Student: The target is the CATRA-Associated Small Protein domain-containing protein from Streptosporangiaceae: MHDDAVDLLRRSLKWSLPATGWAAVDAAVRTLAASDDVAADLGYLELAGPARIVTRFGDPPEIPMPAELRDRVNELIHKLGAAEPEPADDAP

The starting nanobody, numbered sequentially, is: QLQLVETGGGLVKPGGSLRLSCVVSGFTSSYLLDAWVRQAPGKELEWVSDILSYTGSYYYADSVKGRFTISTDNAKNTLYLQMSSLKPEDTAVYYCARLVPRSYSLEWYWGQGTQVTVSS

Here is the predicted structure of the unmutated complex.
């Protein structure tokens, strides 16, 4: 469950997006950070990826992830890894 | 039709205050984010502030922290930006925007913009 979120968050660190794209990623990250159901909310980050955002302001320059967002992403990766229980026996 | 309309811009002296309003109409679905974005002449868009619909979590650019406040009034379907201690570098066209999830995309909806000019 959290493995998919951590994997996508790590991939996002390497994306190049316009400022509007990073705002959408930041909204998705903040939603995930407050989420009671990470799997349900992961879709917002999936939709914010490079192929999914269209802006009315033409083709603005793509930039790497802004530093403040990178810090939030790294904190969330740590939180989700620390909060995820060790794999347990499949039996209840 | 989803429409966003900004009002409240104008000319103000340094140190003054303005409140921008963004009235949203025609919206019938959930959304992720409301935002204020500005563009000074000849410059790229600058993200000023936003607020998540789900959590009420706020963002402010460093350049406006402590001077600007984003808020909403759901009864009036209106987004606000209270600006105080205004500076000449705050001069820009201010747009409100709403980010709406669709089946296979996130889509931004933009207002027409309102001019704010801070000048002696």
């Amino acid at each position: 469950m959290h493995d998919d979120a951590v994997d996508l968050l790590r991939r996002s660190l390497k994306w190049s997006l316009p400022a509007t794209g990073w705002a959408a990623v930041d909204a998705a990250v903040r939603t995930l950070a407050a989420s009671d159901d990470v799997a349900a909310d992961l879709g917002y980050l999936e939709l914010a990826g490079p192929a999914r955002i269209v802006t009315r302001f033409g083709d603005p320059p793509e930039i790497p992830m802004p530093a403040e967002l990178r810090d939030r992403v790294n904190e969330l990766i740590h939180k989700l890894g620390a909060a995820e229980p060790e794999p347990a026996d499949d039996a209840p | 039709q989803l429409q966003l309309v900004e009002t409240g811009g104008g000319l103000v002296k340094p140190g003054g205050s303005l409140r921008l309003s963004c009235v949203v109409s025609g919206f019938t679905s959930s959304y992720l984010l409301d935002a204020w974005v500005r563009q000074a002449p000849g410059k790229e868009l600058e993200w000023v502030s936003d607020i998540l619909s789900y959590t009420g979590s706020y963002y402010y650019a460093d350049s406006v922290k402590g001077r600007f406040t984003i808020s909403t009034d759901n009864a009036k379907n209106t987004l606000y930006l209270q600006m105080s201690s205004l500076k000449p570098e705050d001069t820009a066209v201010y747009y409100c925007a709403r980010l709406v999830p669709r089946s296979y995309s996130l889509e931004w909806y933009w207002g027409q913009g309102t001019q704010v000019t801070v000048s002696s």

Tutor: All structures and binding outcomes here are computed predictions, not measurements.

Student: I need a binder at least as good as the start. Does mutating its tyrosine 58 to isoleucine and tyrosine 104 to glycine clear that bar?

Tutor: Yes, it roughly matches it in the predictions. Position 58 in CDR2 only grazes target Arg30 either way. In CDR3, Gly104 still brushes target Leu47 but no longer Arg52, and Leu106 leaves target Ile53. Neither tyrosine seems to contribute much. The start remains our baseline.

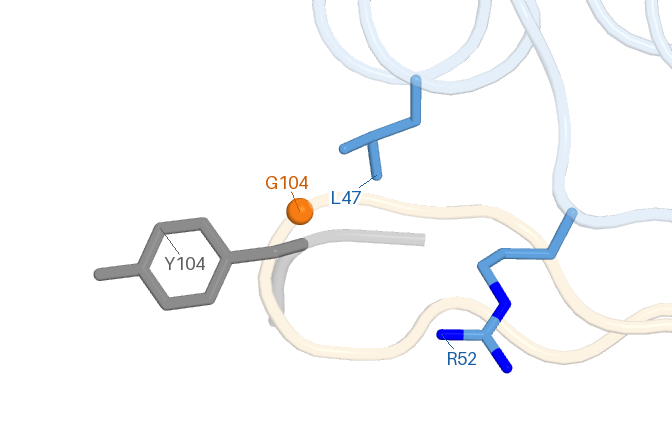
Tyrosine 104 to glycine, with the old side chain gray, the new residue orange, and target Leu47 and Arg52 blue. The close-ups each come from a single predicted structure, whose polar contacts are dashed; some don't hold up in repeat predictions, and the text doesn't count them.

Student: Does the mutant with serine 53 to proline and serine 103 to proline bind more tightly than the baseline?

Tutor: Yes, it is predicted to, and both prolines carry forward. Their own contacts don't explain it: 53 still has no steady partner, and 103 still skims target Leu47. Elsewhere, binder Thr55 gains target Ala34, while Leu106 loses target Ile53. Proline may stiffen the loops helpfully.

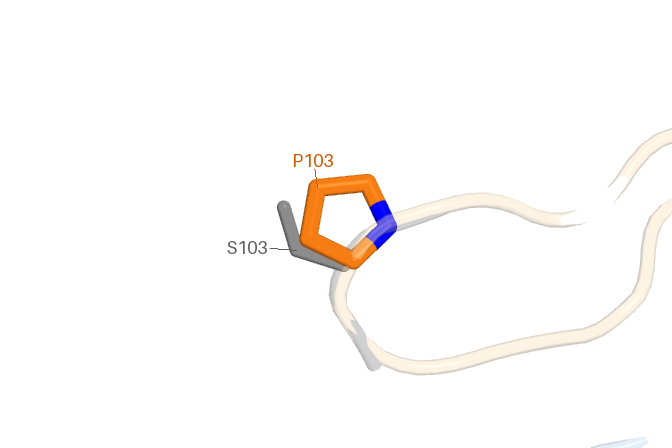
Serine 103 to proline, with no target residue near enough to draw.

Student: After leucine 106 to alanine and tryptophan 108 to leucine, is binding more or less avid?

Tutor: Far less avid, the predictions suggest. In the baseline's CDR3, Leu106 rests against target Leu47 and Ala48, while Trp108 covers target Ala23 and hydrogen-bonds to the Thr20 backbone. The mutant cannot be placed reliably, perhaps because it shrinks both side chains and removes that hydrogen-bond donor.

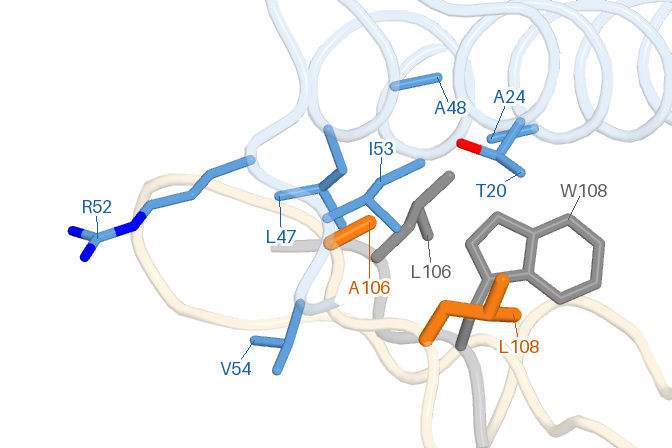
Leucine 106 to alanine and tryptophan 108 to leucine, near target Thr20, Leu47 and Ala48.

Student: Is it true that tyrosine 104 to methionine with tryptophan 108 to glutamine leaves binding unaffected?

Tutor: No, predicted binding drops steeply, and no convincing complex emerges. Binder Tyr104 is peripheral, so suspicion falls on 108: glutamine can donate a hydrogen bond but has no broad ring to lay over target Ala23.

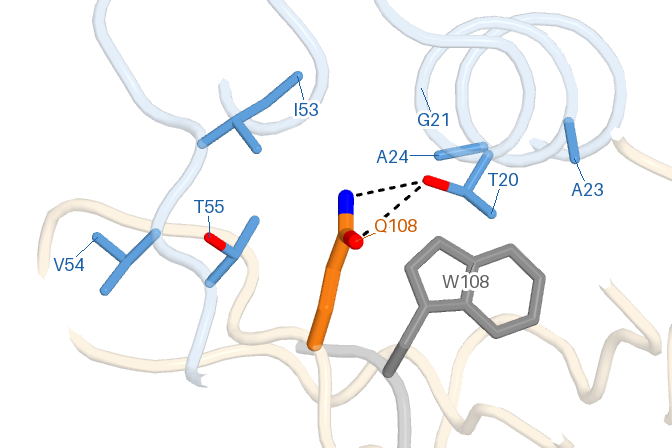
Tryptophan 108 to glutamine, near target Thr20, Ala23 and Ala24.

Student: Should I expect leucine 32 to isoleucine with proline 103 to tryptophan to boost binding?

Tutor: No, expect a large decline, with no dependable pose. Leu32 in CDR1 normally nestles against target Ala27 and Tyr44. Isoleucine branches nearer the backbone and may fit badly there, or tryptophan may crowd CDR3 near target Leu47.

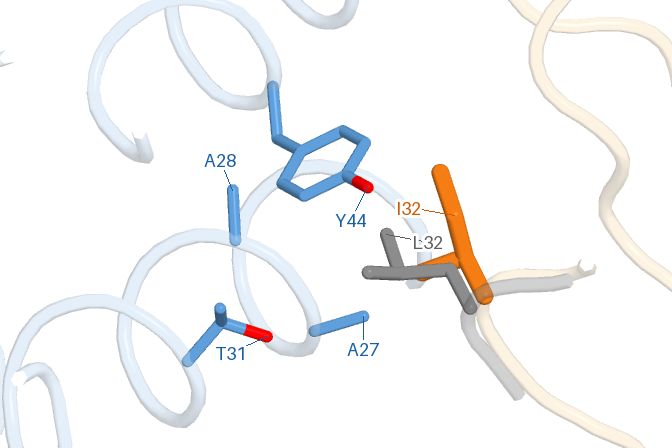
Leucine 32 to isoleucine, beside target Ala27 and Tyr44.

Student: Is the mutant with tyrosine 54 to lysine and threonine 55 to alanine at least as good as the baseline?

Tutor: Yes, it surpasses it in the predictions and becomes the baseline. In the proline-bearing design, Tyr54 has no steady partner, whereas Lys54 forms a salt bridge with target Asp41. Thr55 leans on target Ala34; the smaller alanine only brushes it, Arg30 and Thr31. The new charge pair plausibly helps, though neither mutation is tested alone.

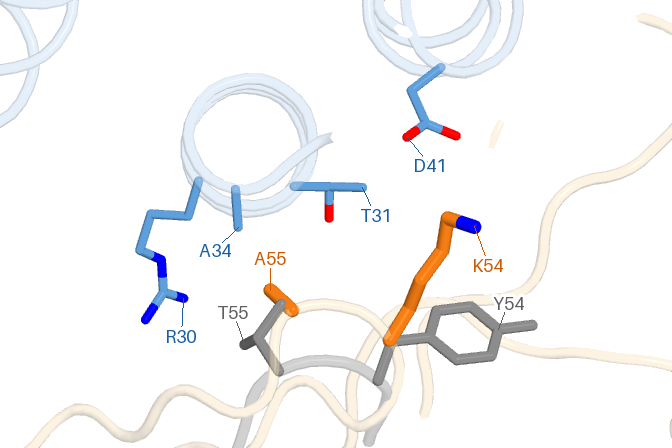
Tyrosine 54 to lysine and threonine 55 to alanine, with target Arg30, Thr31, Ala34 and Asp41.

Student: Does leucine 52 to glutamine with serine 105 to glycine tighten binding?

Tutor: No, computed binding is much weaker, and the placement uncertain. Leu52 in CDR2 lies against target Ala27 and Arg30, a patch that polar glutamine may suit poorly. Ser105 only skims target Leu47 and Arg52, but glycine could loosen CDR3.

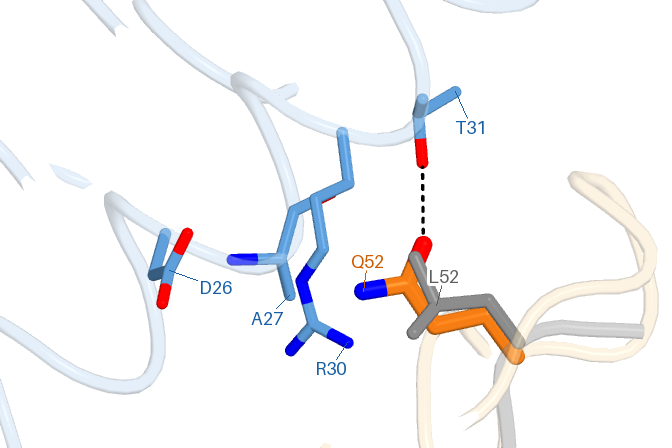
Leucine 52 to glutamine, beside target Ala27 and Arg30.

Student: After leucine 33 to glutamate and alanine 55 to serine, does the nanobody bind more or less avidly?

Tutor: Much less avidly in the model, which finds no trustworthy arrangement. Leu33 in CDR1 covers target Ala27, whose methyl group cannot compensate a buried charge. That probably matters more than altering the lightly engaged binder Ala55.

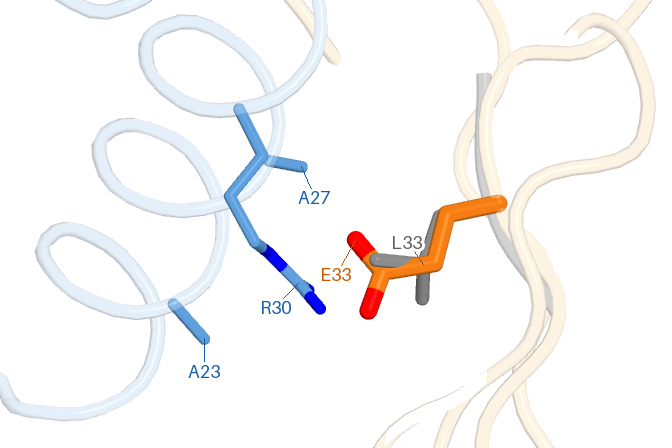
Leucine 33 to glutamate, laid onto the baseline's pose near target Ala23, Ala27 and Arg30.

Student: Would leucine 52 to isoleucine with proline 103 to aspartate leave binding unaffected?

Tutor: No, predicted binding rises, and both join the baseline. Ile52 keeps leucine's contacts with target Ala27 and Arg30, and Asp103 grazes target Leu47 as proline does. Binder Lys54 now also lies against target Tyr44. A subtle improvement in fit is possible, but the contacts don't reveal which mutation helps.

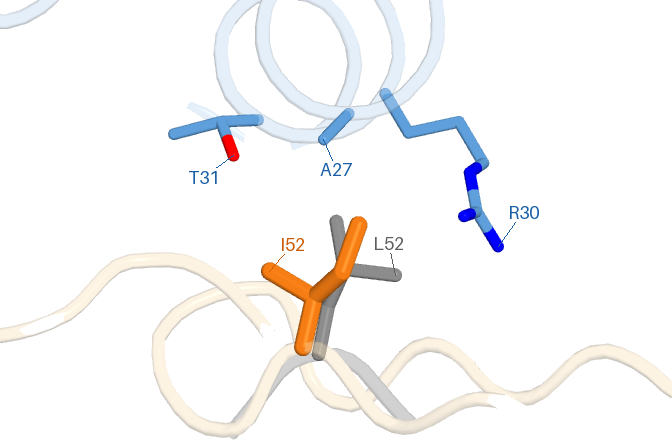
Leucine 52 to isoleucine, with target Ala27, Arg30 and Thr31.

Student: Should I expect a boost from returning isoleucine 52 to leucine and changing leucine 106 to phenylalanine?

Tutor: No, expect a steep decline. Position 52 keeps its partners. Phe106 retains target Ala24, Leu47 and Ala48 and adds Tyr44, but loses the baseline's backbone-to-backbone hydrogen bond with Leu47. Binder Trp108 loses its bond to target Thr20, and binder Leu32 and Lys54 leave target Thr31. The larger ring may pry the interface out of position.

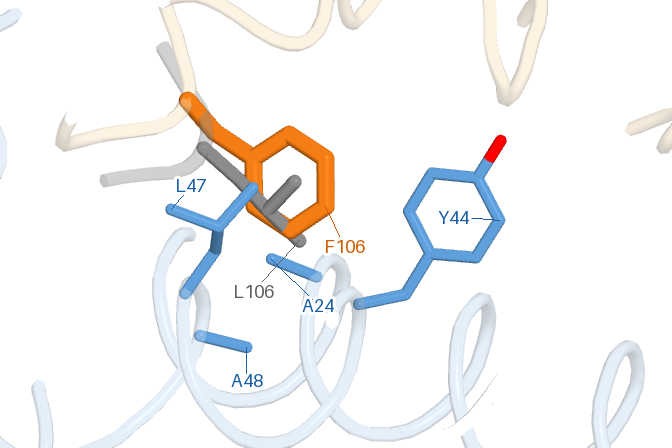
Leucine 106 to phenylalanine, among target Ala24, Tyr44, Leu47 and Ala48.

Student: I need to match the baseline at least. Does leucine 99 to phenylalanine with leucine 106 to isoleucine manage that?

Tutor: No, it is predicted to fall far short, without a credible pose. Both CDR3 leucines meet target Ala24 in the baseline. The replacements remain hydrophobic, so added bulk at 99 or altered branching at 106 is the likely problem.

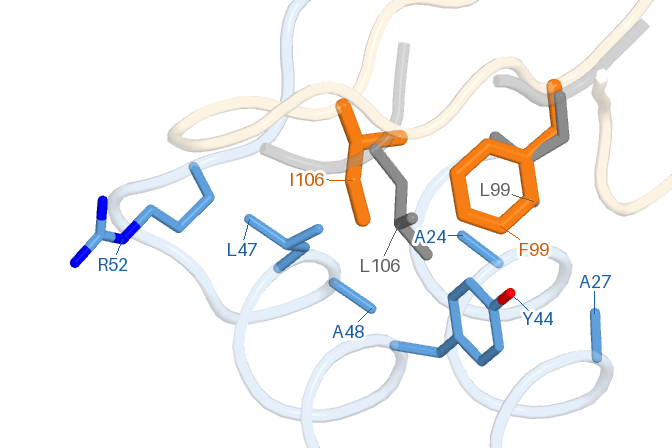
Leucine 99 to phenylalanine and leucine 106 to isoleucine, near target Ala24, Tyr44 and Leu47.

Student: Does the mutant with leucine 32 to isoleucine and tyrosine 58 to histidine bind more tightly?

Tutor: No, less tightly, as modelled. Ile32 keeps target Tyr44 but loses Ala27 and Thr31, while His58 brushes target Arg30 as tyrosine does. Binder Lys54 also slips off target Thr31 and Tyr44, and Leu106 off target Ala24. Leucine's shape at 32 seems to help seat the wider interface.

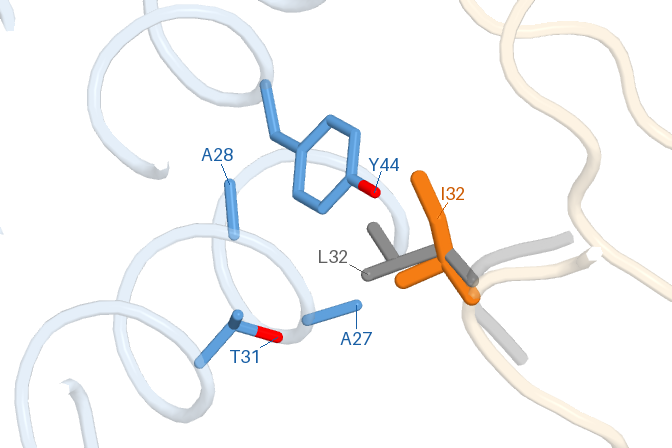
Leucine 32 to isoleucine, with target Ala27, Thr31 and Tyr44.

Student: After leucine 32 to isoleucine and leucine 33 to glutamate, is binding more or less avid?

Tutor: Far less avid, by prediction. Both baseline leucines touch target Ala27. The previous mutant keeps a defined pose with Ile32 and this one doesn't, suggesting that a charge at 33 does additional harm.

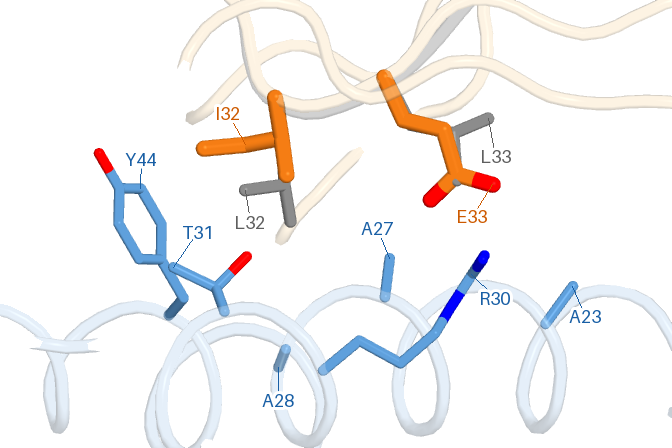
Leucine 32 to isoleucine and leucine 33 to glutamate, laid onto the baseline's pose near target Ala27 and Tyr44.

Student: Is binding unaffected by serine 105 to arginine with leucine 106 to asparagine?

Tutor: No, computed binding falls sharply, leaving the complex unresolved. Asparagine is near leucine's size but polar, probably a poor partner for target Ala24, Leu47 and Ala48. Ser105 only grazes target Leu47 and Ala51, though arginine's bulk and charge could also interfere.

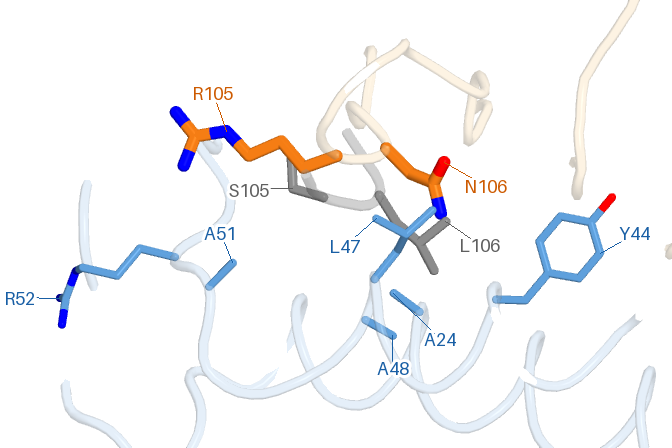
Serine 105 to arginine and leucine 106 to asparagine, near target Leu47, Ala48 and Arg52.

Student: Should leucine 32 to alanine with alanine 55 to serine boost binding?

Tutor: No, expect a large decline. Ala32 touches target Tyr44 but seems too short to reach Ala27 and Thr31. Ser55 keeps only a light touch on target Ala34. Framework Trp110 gains target Thr20, but Leu106 loses target Ala24 and its backbone bond to Leu47.

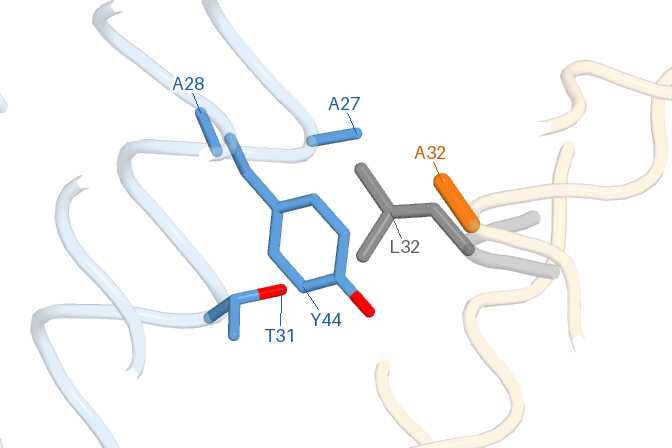
Leucine 32 to alanine, with target Ala27, Thr31 and Tyr44.

Student: Does aspartate 50 to glycine with leucine 106 to tryptophan clear the baseline's bar?

Tutor: No, it falls far short in the predictions, with no reliable placement. Glycine removes the CDR2 salt bridge to target Arg30, and tryptophan may overfill leucine's niche by target Leu47 and Ala48. Either could be responsible.

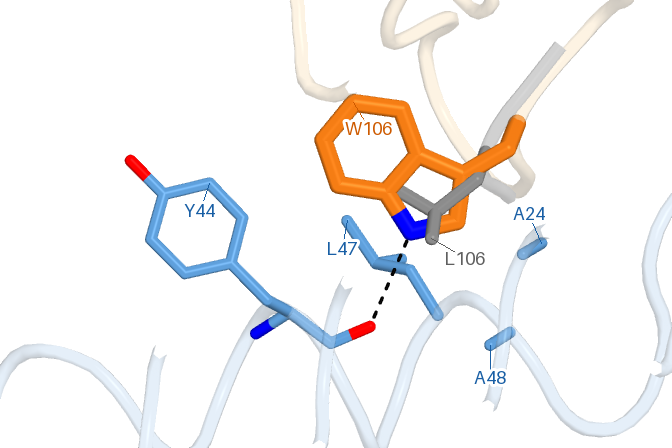
Leucine 106 to tryptophan, among target Ala24, Tyr44, Leu47 and Ala48.

Student: Does aspartate 50 to glutamate, again with leucine 106 to tryptophan, give tighter binding than the baseline?

Tutor: No, modelled binding is far weaker, and the pose again uncertain. Keeping the negative charge brings no rescue. That casts suspicion on tryptophan, although the longer glutamate might also meet target Arg30 poorly.

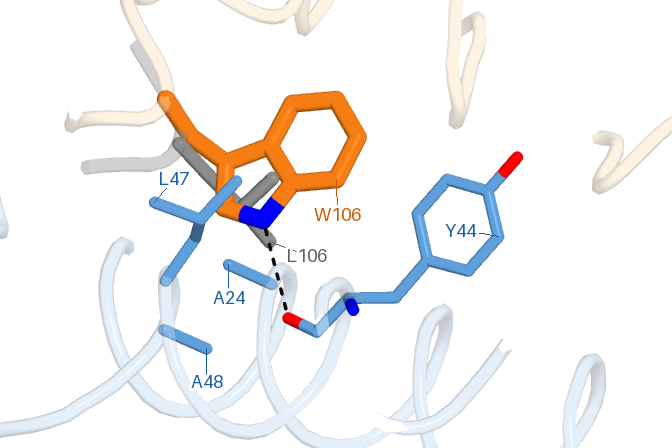
Leucine 106 to tryptophan in this mutant, near target Ala24, Leu47 and Ala48.

Student: After aspartate 50 to arginine and isoleucine 52 to leucine, is binding more or less avid?

Tutor: Much less avid, the model suggests, with no settled complex. Earlier baselines accommodate Leu52, so the likelier cause is arginine, which would replace the salt bridge to target Arg30 with repulsion.

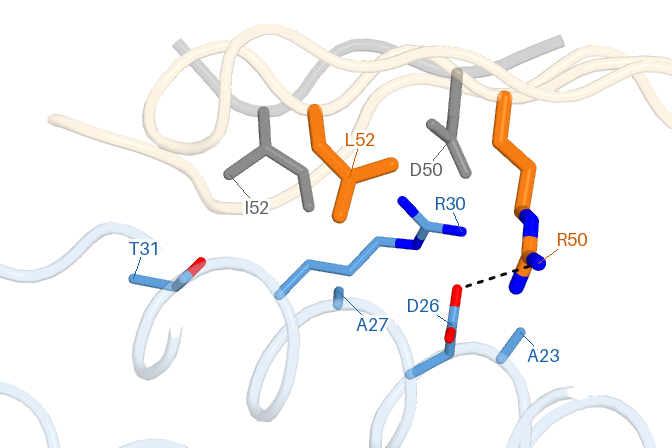
Aspartate 50 to arginine and isoleucine 52 to leucine, near target Ala27 and Arg30.

Student: Which design ranks highest overall?

Tutor: The one carrying Ile52, Pro53, Lys54, Ala55 and Asp103. It is predicted to bind far better than the start, with moderate confidence in its interface: QLQLVETGGGLVKPGGSLRLSCVVSGFTSSYLLDAWVRQAPGKELEWVSDIIPKAGSYYYADSVKGRFTISTDNAKNTLYLQMSSLKPEDTAVYYCARLVPRDYSLEWYWGQGTQVTVSS

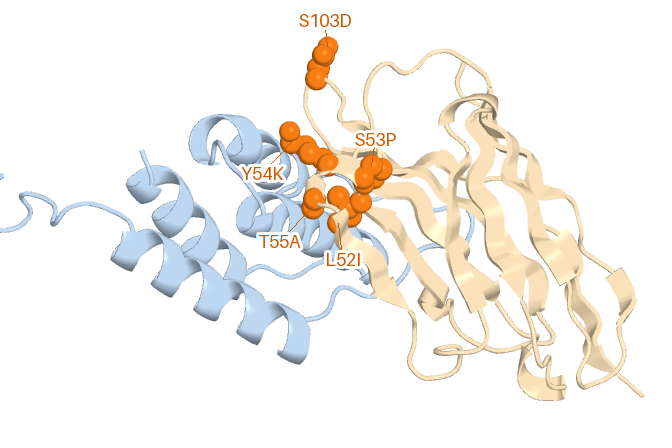
The final complex, target pale blue and binder pale orange, with side chains that differ from the start as orange spheres.

Student: What does this target want from a binder?

Tutor: The predictions favor closely fitted hydrophobic side chains against its alanine-rich helices: binder Leu32, Leu33 and Ile52 around target Ala27, Leu99 and Leu106 by target Ala24, and Trp108 at target Thr20 and Ala23. They also favor complementary charges, with binder Asp50 facing target Arg30 and Lys54 facing target Asp41. Framework Leu45, Tyr95 and Trp110 meet target Phe57, though no mutant tests them.

Binder positions 58 and 104 look more forgiving. Since the mutations come in pairs, individual blame is inferred, but the predictions argue against polar replacements in the hydrophobic patch, reshaping Leu32 or Leu106, shrinking Trp108, and putting a positive charge at 50.